Interviewer: The target is a DUF6881 domain-containing protein from Actinomycetes: MEYIRVDWIHELEDEPVTYLSEIGEGRYEIRKVQIFRDGRTEWADAEHETATVGLSEIPFLSLEEIDSQSEFVSSLISAEDFEQAWIRARES

The binder starts as this nanobody: EVQLVESGGGLVQPGGSLRLSCAASGFTFSDYGMAWFRQAPGKEREFVAESSRYRSTRYGASVVGRFTMSRDDSKNTVYLQMNSLRAEDTAVYYCAARDTKHPPFDPAYWGQGTLVTVSS

A model of the two together, with the target as the first chain:
């Protein structure tokens, strides 16, 4: 399992600014939390998807590929940090 | 089949105005952010404007204050009103759809472009 944070740099008020992803076999996303500028969150897994949040259907990009794009900054996070964000998103 | 079809390009004098349209089909329009990009000959593609799924907007520094983007979800169409045009605005303008349910690393869809020429 790999846990990736992607920050999307923009000034829109109503789109996510941070994506937290749990990456499993074949680099497919297993769980996701999206975080908005006001701190609101949305989440997705294999059994939960909405019009505004869902799991990637393709293998996740490498950190190098993500960081080559000026709108984005990526980093690894711990499983513990992801799980805390997941629990908070689920409780909202 | 997904289509983004730009229109409204043409020849205009400096200081003039044009309104571009981009008609979309083949996907759920309201689920996507929509953006305009442009590419002048010999230059890299440049971000121009974006309208989020919820209609908030942002603009590139070179066009802020002169261009206004809007979207009409009932017509699956976005518009770019371009005022106070300058020679440096000459480019092919592309409409793009960005799926923000994921980090929008690349636009999911691109149009074919419409040429805008600003010349005396």
């Amino acid at each position: 399992m790999e846990y990736i944070r992607v920050d999307w740099i923009h000034e829109l008020e109503d789109e996510p600014v941070t994506y937290l992803s749990e990456i499993g076999e074949g680099r497919y996303e297993i769980r996701k939390v999206q975080i908005f500028r006001d701190g609101r969150t949305e989440w997705a897994d294999a059994e939960h998807e909405t019009a505004t949040v869902g799991l990637s259907e393709i293998p996740f990009l490498s950190l190098e590929e993500i960081d080559s794009q000026s709108e984005f900054v990526s980093s690894l996070i711990s499983a513990e940090d992801f799980e805390q964000a997941w629990i908070r998103a689920r409780e909202s | 089949e997904v289509q983004l079809v730009e229109s409204g390009g043409g020849l205009v004098q400096p200081g003039g105005s044009l309104r571009l349209s981009c008609a979309a089909s083949g996907f759920t329009f309201s689920d996507y952010g929509m953006a305009w990009f442009r590419q002048a000959p010999g230059k890299e593609r440049e971000f121009v404007a974006e309208s989020s799924r919820y209609r908030s907007t942002r603009y590139g520094a070179s066009v802020v204050g002169r261009f206004t983007m809007s979207r009409d979800d009932s017509k699956n169409t976005v518009y770019l009103q371009m005022n106070s045009l300058r020679a440096e605005d000459t480019a092919v303008y592309y409409c793009a759809a960005r799926d923000t349910k994921h980090p929008p690393f690349d636009p999911a869809y691109w149009g074919q472009g419409t040429l805008v020429t600003v010349s005396s």

How does it sit?

Designer: Every structure and outcome here is a computer prediction, not a measurement. Numbering is sequential along each chain, with no antibody scheme. The binder's CDR2 loop lies against the target's acidic loop at E11 to E15. In CDR3, R98 and K101 form salt bridges with target E71 and E49, while P103, P104 and F105 cover a hydrophobic patch of target V6, W8, Y19, I66 and F72.

Interviewer: Binder R58 pairs with target E11 and touches L12, while binder D106 has no steady partner. How does R58Q+D106G stack up against the start?

Designer: Far ahead in the prediction, so it becomes the best design so far. Q58 touches the same residues and hydrogen-bonds to the target's E11 backbone, and G106 grazes target L61 and Q69. Removing a negative charge near an acidic target may help, though neither change is isolated.

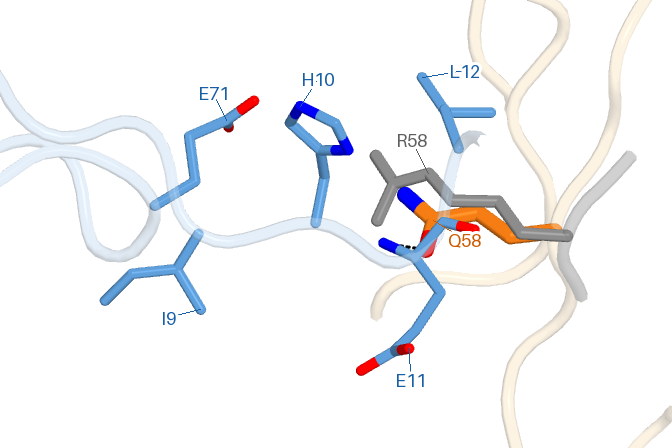
R58Q beside target I9 to L12 and E71, with the old side chain gray, the new one orange and the target blue. These views use one predicted model apiece and draw its polar contacts as dashes; only those that persist from model to model count as bonds in the text.

Interviewer: Binder R53 and K101 form salt bridges with target E15 and E49. Would R53L+K101A leave binding unaffected?

Designer: No, predicted binding drops sharply, and no reliable pose emerges. Losing two positive partners for the target's acids is the likely cause.

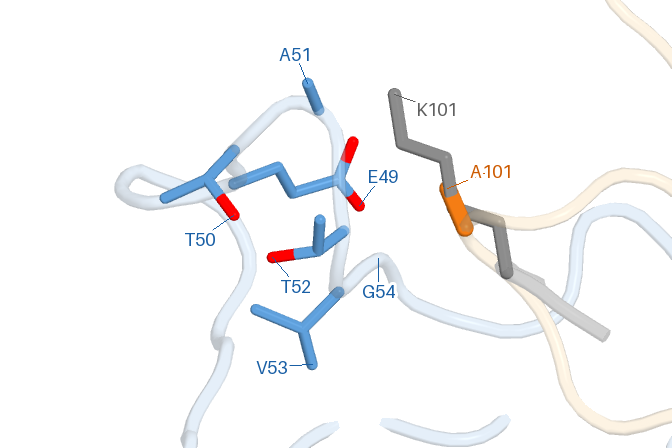
K101A beside target E49 to G54.

Interviewer: Binder Y54 rests on target D14, E15 and T52, and F105 on target V6, Y19, F60, I66 and F72. Does Y54G+F105Q make a better or a worse binder?

Designer: A worse one, as modelled. The G54 backbone bonds to target D14, and Q105 bonds to target S56 and nearby backbone, keeping only F60 of its packing partners. Polar bonds apparently don't repay the lost aromatic packing.

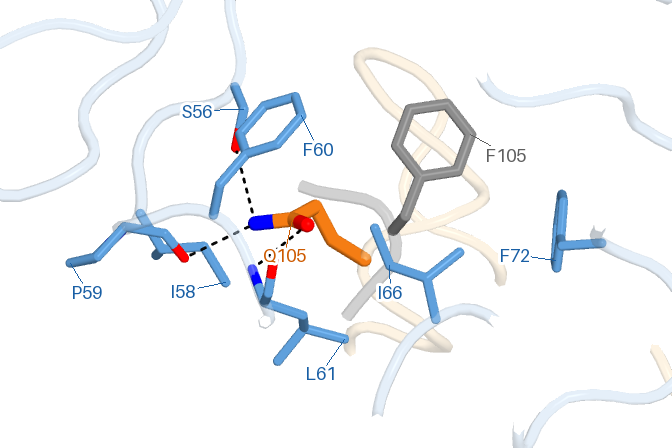
F105Q among target S56, F60, L61, I66 and F72.

Interviewer: Binder S52 bonds to target D14 and touches L12 and E15, while F105 covers the hydrophobic patch. Would you expect S52N+F105Y to destabilise the complex?

Designer: Yes, the predicted loss is large. N52 adds a bond to target E15 as binder T100 loses its own, and Y105 packs against target F60 alone. The hydroxyl may suit that greasy patch poorly, or asparagine may compete with T100.

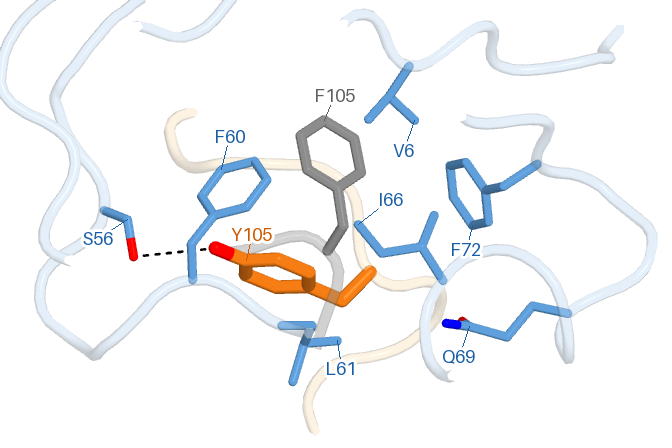
F105Y among target V6, F60, I66, Q69 and F72.

Interviewer: Binder S56 bonds to target D14, and G106 skims target L61 and Q69. Hypothetically, would S56E+G106S make binding worse or better?

Designer: Much worse by prediction, with no dependable pose to inspect. Glutamate beside target D14 plausibly brings repulsion.

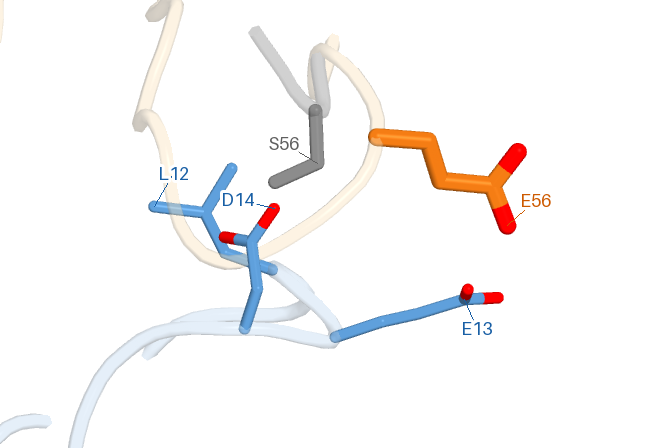
S56E laid onto the earlier design's pose, near target L12, E13 and D14.

Interviewer: Binder R98 pairs with target E71 and contacts Q69 and F72. Is the binder improved by S56R+R98G, which also replaces that serine bonded to target D14?

Designer: It appears not; computed binding worsens greatly. The mutant cannot be placed with confidence, but losing R98's salt bridge could loosen CDR3.

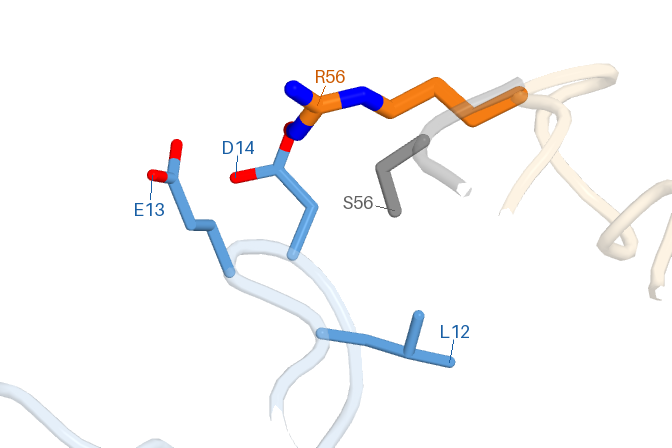
S56R near target L12, E13 and D14.

Interviewer: Binder R53 holds target E15 and the T52 backbone, and binder S56 holds target D14. How does R53H+S56T compare with the best design so far?

Designer: It is predicted to fall far behind. The binder shifts, H53 has no steady partner, and T56 only brushes target E15. Binder S52 also lets go of target L12 and D14, suggesting that CDR2 loses its footing.

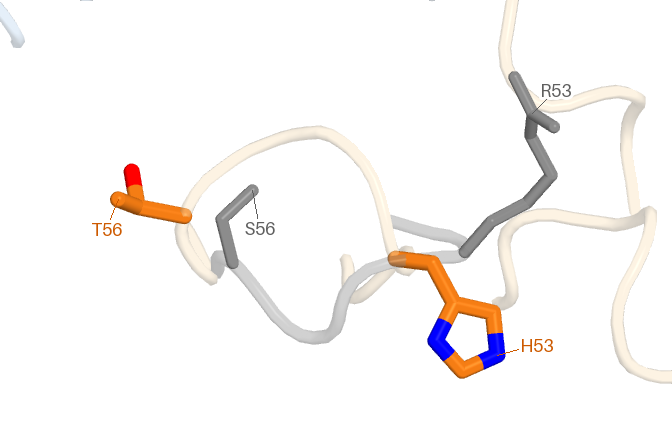
R53H+S56T, with the old binder laid onto the new pose.

Interviewer: Binder P103 touches target Y19, and F105 spans the hydrophobic patch. Is it true that P103W+F105L would leave binding unaffected?

Designer: Yes, essentially unaffected in the model, and the changes aren't kept. W103 reaches target S56, I58 and F60, while L105 retains target I66 and F72. Extra packing at one position may offset less at the other.

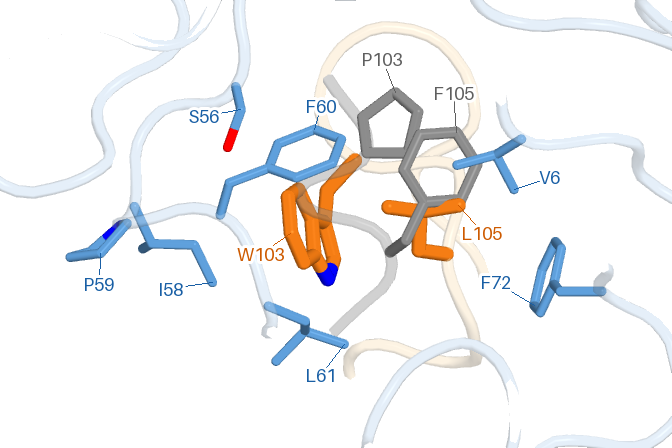
P103W+F105L among target V6, S56, I58, F60 and F72.

Interviewer: Binder H102 bonds to target E49 and lies along G54, L55 and E57, while R53 pairs with target E15. Is R53Q+H102N a better or a worse binder?

Designer: A far worse one, the prediction says, without a trustworthy pose. The neutral amides probably cannot replace arginine's charge and histidine's ring.

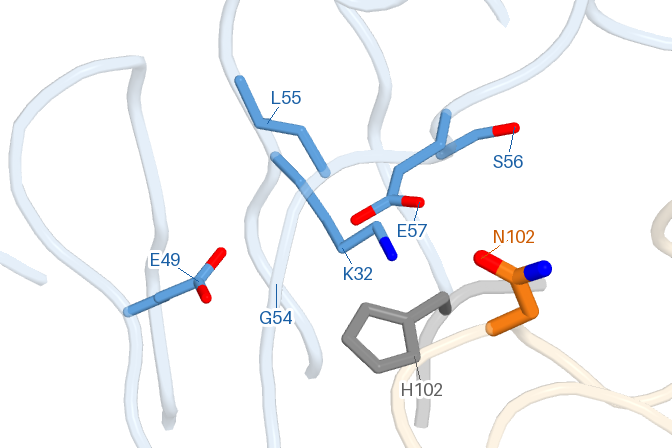
H102N near target K32, E49 and G54 to E57.

Interviewer: Binder R53 and Y54 both contact target E15 and T52, and Y54 also touches target D14. Would R53T+Y54D destabilise the complex?

Designer: Yes, severe destabilisation is expected. No convincing pose appears, but removing a positive charge and adding a negative one likely repels the acidic loop.

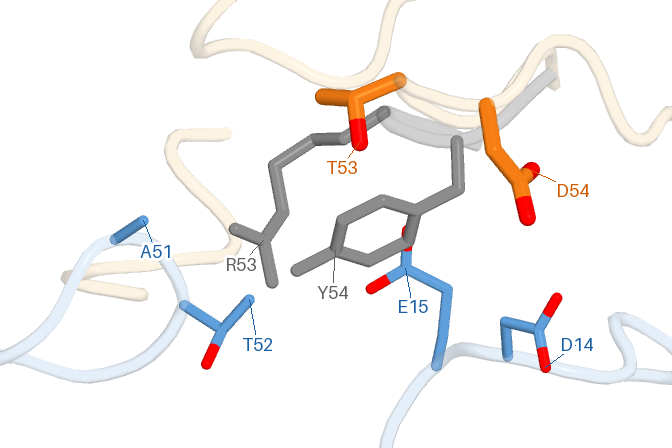
R53T+Y54D beside target D14, E15, A51 and T52.

Interviewer: Binder Q58 contacts target E11 and L12, and G106 hardly reaches target L61 and Q69. Would Q58N+G106L make binding worse or better?

Designer: Better, as computed, and this is now the best design so far. N58 only grazes its partners, but L106 settles against target I58 and L61, and the binder's T100 backbone bonds to target Y19. The added hydrophobic contact may explain the gain, although the changes come together.

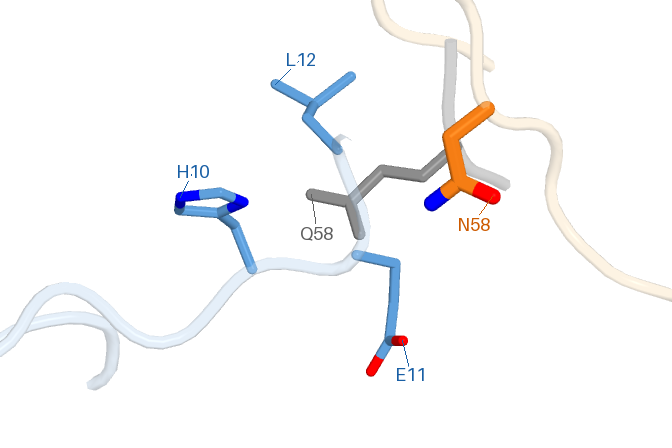
Q58N beside target H10, E11 and L12.

Interviewer: Binder K101 pairs with target E49 and bonds to the loop beyond it, while P104 now meets target I58 and L61. Is the binder improved by K101Y+P104W?

Designer: Apparently not; predicted binding falls steeply. Y101 lacks the salt bridge, W104 takes the hydrophobic patch, and the binder shifts, parting R53 from target E15. The bulky rings may force a poorer fit.

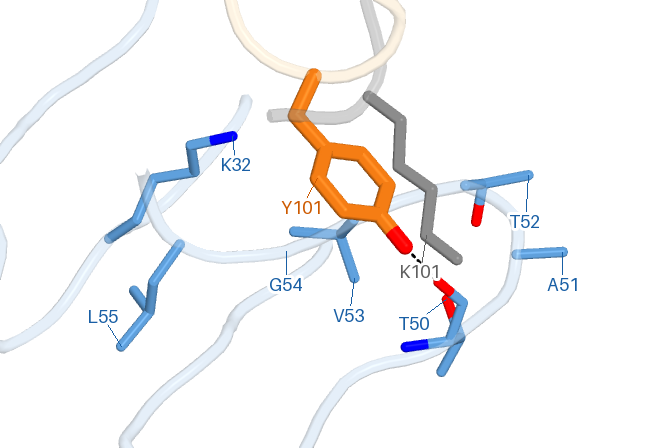
K101Y beside target K32 and T50 to L55.

Interviewer: Binder R98 contacts target Q69, E71 and F72, and P104 still meets target I58 and L61. Where does R98H+P104W stand against the best design so far?

Designer: Far behind in the prediction, with its placement uncertain. Histidine is shorter than arginine and mostly neutral, so it probably loses the salt bridge, and tryptophan may distort the loop.

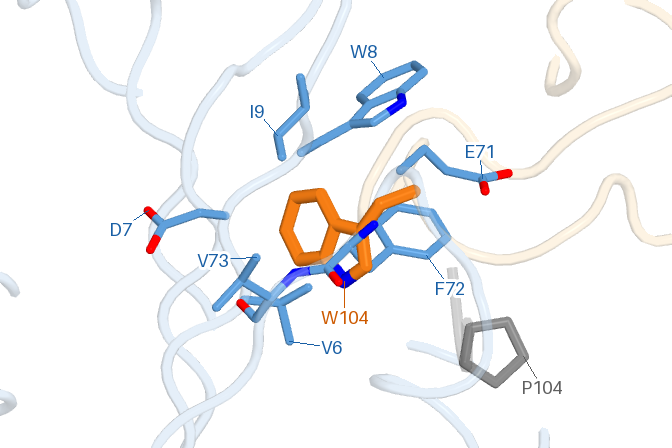
P104W laid onto the earlier design's pose, near target V6, W8, E71 and F72.

Interviewer: Binder N58 brushes target E11 and L12, and P103 touches target Y19. Would N58Y+P103F leave binding unaffected?

Designer: No, predicted binding rises, making this the best design so far. Y58 lies against target H10, E11 and L12, and F103 against target S56, I58, F60 and L61. Either ring could help by burying more surface. Binder R53 also trades its backbone bond to target E15 for a bond to the A51 backbone.

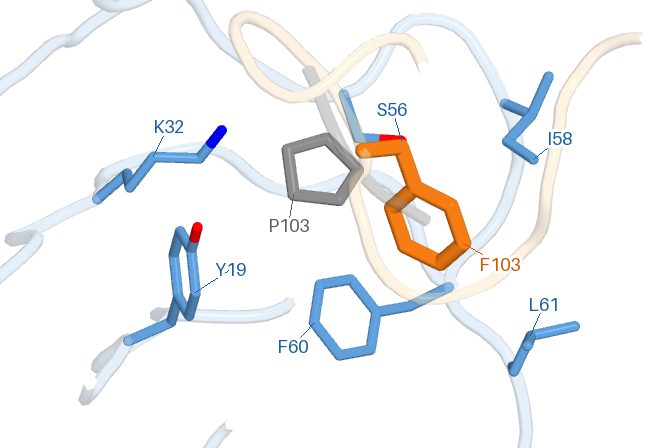
P103F among target Y19, S56, I58, F60 and L61.

Interviewer: In this design binder P104 rests on target W8 and Y19, and K101 still pairs with target E49. Does K101Y+P104W make a better or a worse binder here?

Designer: A much worse one, as modelled. Y101 follows target T50 to G54 without a salt bridge, and W104 takes target S56 and I58 from binder F103. Lost charge and a rearranged loop again seem responsible.

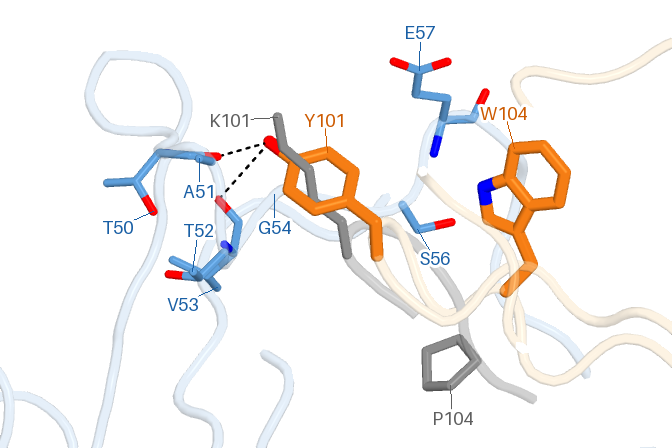
K101Y+P104W beside target T50 to G54, S56 and E57.

Interviewer: Binder S52 bonds to target D14, and Y58 covers target H10 to L12. Would you expect S52G+Y58R to destabilise the complex?

Designer: Yes, heavily, according to the prediction. R58 gains a salt bridge with target E71, but G52 loses the D14 bond and scarcely touches target L12 and E15. The new charge pair apparently cannot make up for what serine and tyrosine supply.

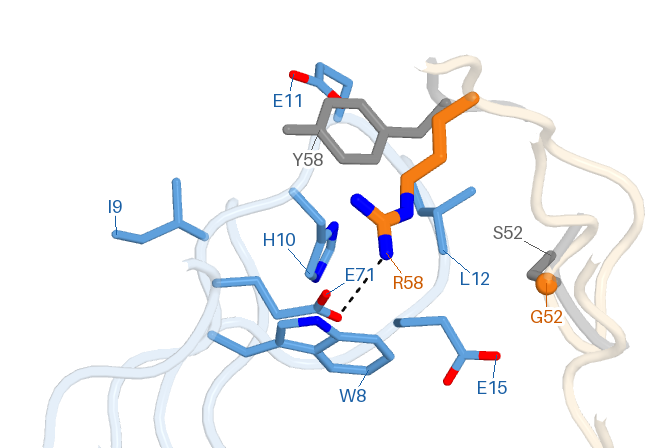
S52G+Y58R near target H10, E11, L12, E15 and E71.

Interviewer: Binder F103 touches target S56, I58, F60 and L61, while P107 skims target Q69. Hypothetically, is F103T+P107L worse or better?

Designer: Neither, as computed, so it isn't carried forward. T103 keeps target S56 and I58, L107 has no steady partner, and binder F105 gains target I66. A ring at 103 seems dispensable here.

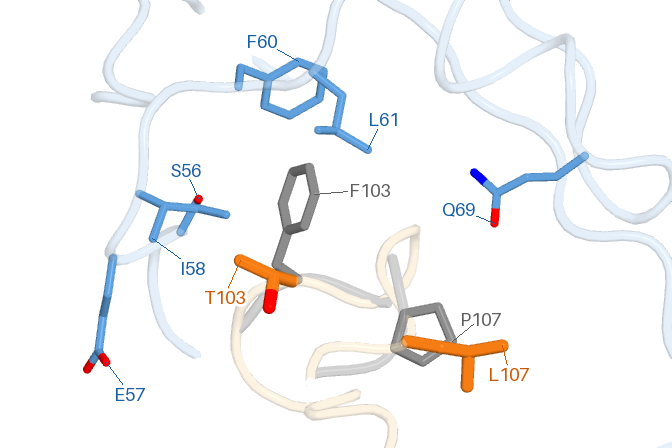
F103T+P107L near target S56, I58, F60, L61 and Q69.

Interviewer: Binder Y54 touches target D14, and F105 sits on target V6, Y19, F60 and F72. Does Y54A+F105R improve the binder?

Designer: It appears not; modelled binding is far weaker. A54 still touches target D14, but R105 merely grazes target I58, and binder F103 moves onto target V6 and Y19. The hydrophobic patch probably excludes the charged side chain.

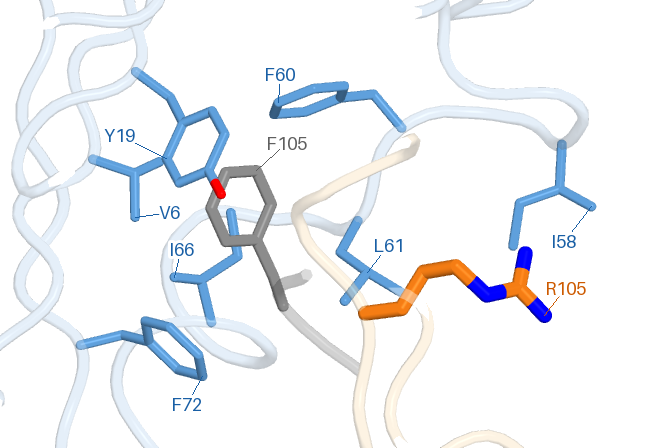
F105R among target V6, Y19, I58, F60 and F72.

Interviewer: Binder S52 bonds to target D14, and R53 to the target's A51 backbone. How does S52H+R53H stack up against the best design so far?

Designer: Far behind on predicted binding. H52 meets target W8 and E15 without the D14 bond, and H53 finds no lasting contact. Binder Y54 and Y58 lose contacts too, so the histidines may unseat CDR2.

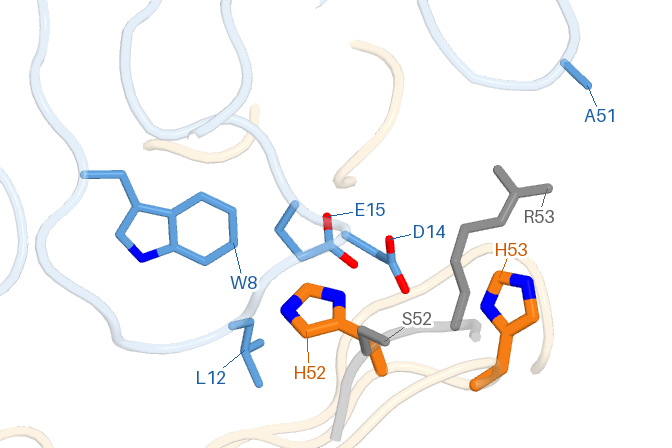
S52H+R53H near target W8, L12, D14, E15 and A51.

Interviewer: Which design is best overall?

Designer: The one carrying R58Y+P103F+D106L relative to the start. It has a confidently modelled interface and is predicted to bind far better than the starting design. Its sequence is: EVQLVESGGGLVQPGGSLRLSCAASGFTFSDYGMAWFRQAPGKEREFVAESSRYRSTYYGASVVGRFTMSRDDSKNTVYLQMNSLRAEDTAVYYCAARDTKHFPFLPAYWGQGTLVTVSS

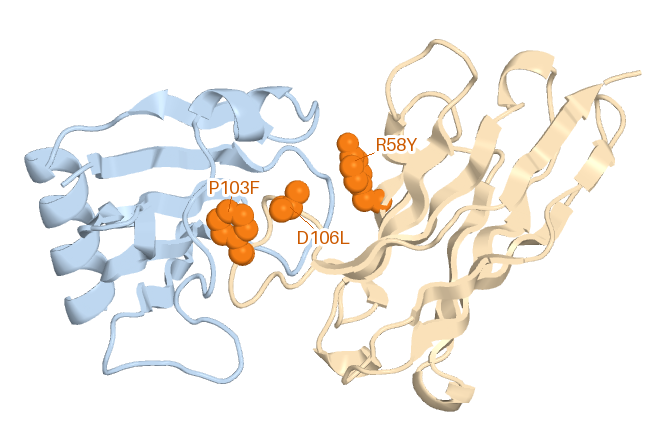
The final complex, with the target pale blue, the binder pale orange and the side chains that differ from the start as orange spheres.

Interviewer: What does this target want from a binder?

Designer: Every mutant pairs two changes, so lessons about single positions are inferences. The predictions favor a CDR3 that combines hydrophobic packing with positive charges. That means F105 on target V6, Y19, F60 and F72, proline at 104, and R98 and K101 paired with target E71 and E49, with T100 bonding to target E15 and H102 lying along target G54 and L55. Leucine is favored at 106, although it has no steady contact in the final model. Position 103 seems tolerant, and leucine at 105 holds level alongside W103.

In CDR2, they favor a small hydrogen-bonding serine at 52, arginine at 53, tyrosines at 54 and 58, and serine left at 56. They disfavor acids facing the target's acidic loop, polar or charged groups at 105, tryptophan at 104, and giving up the positive side chains at 53, 98 or 101.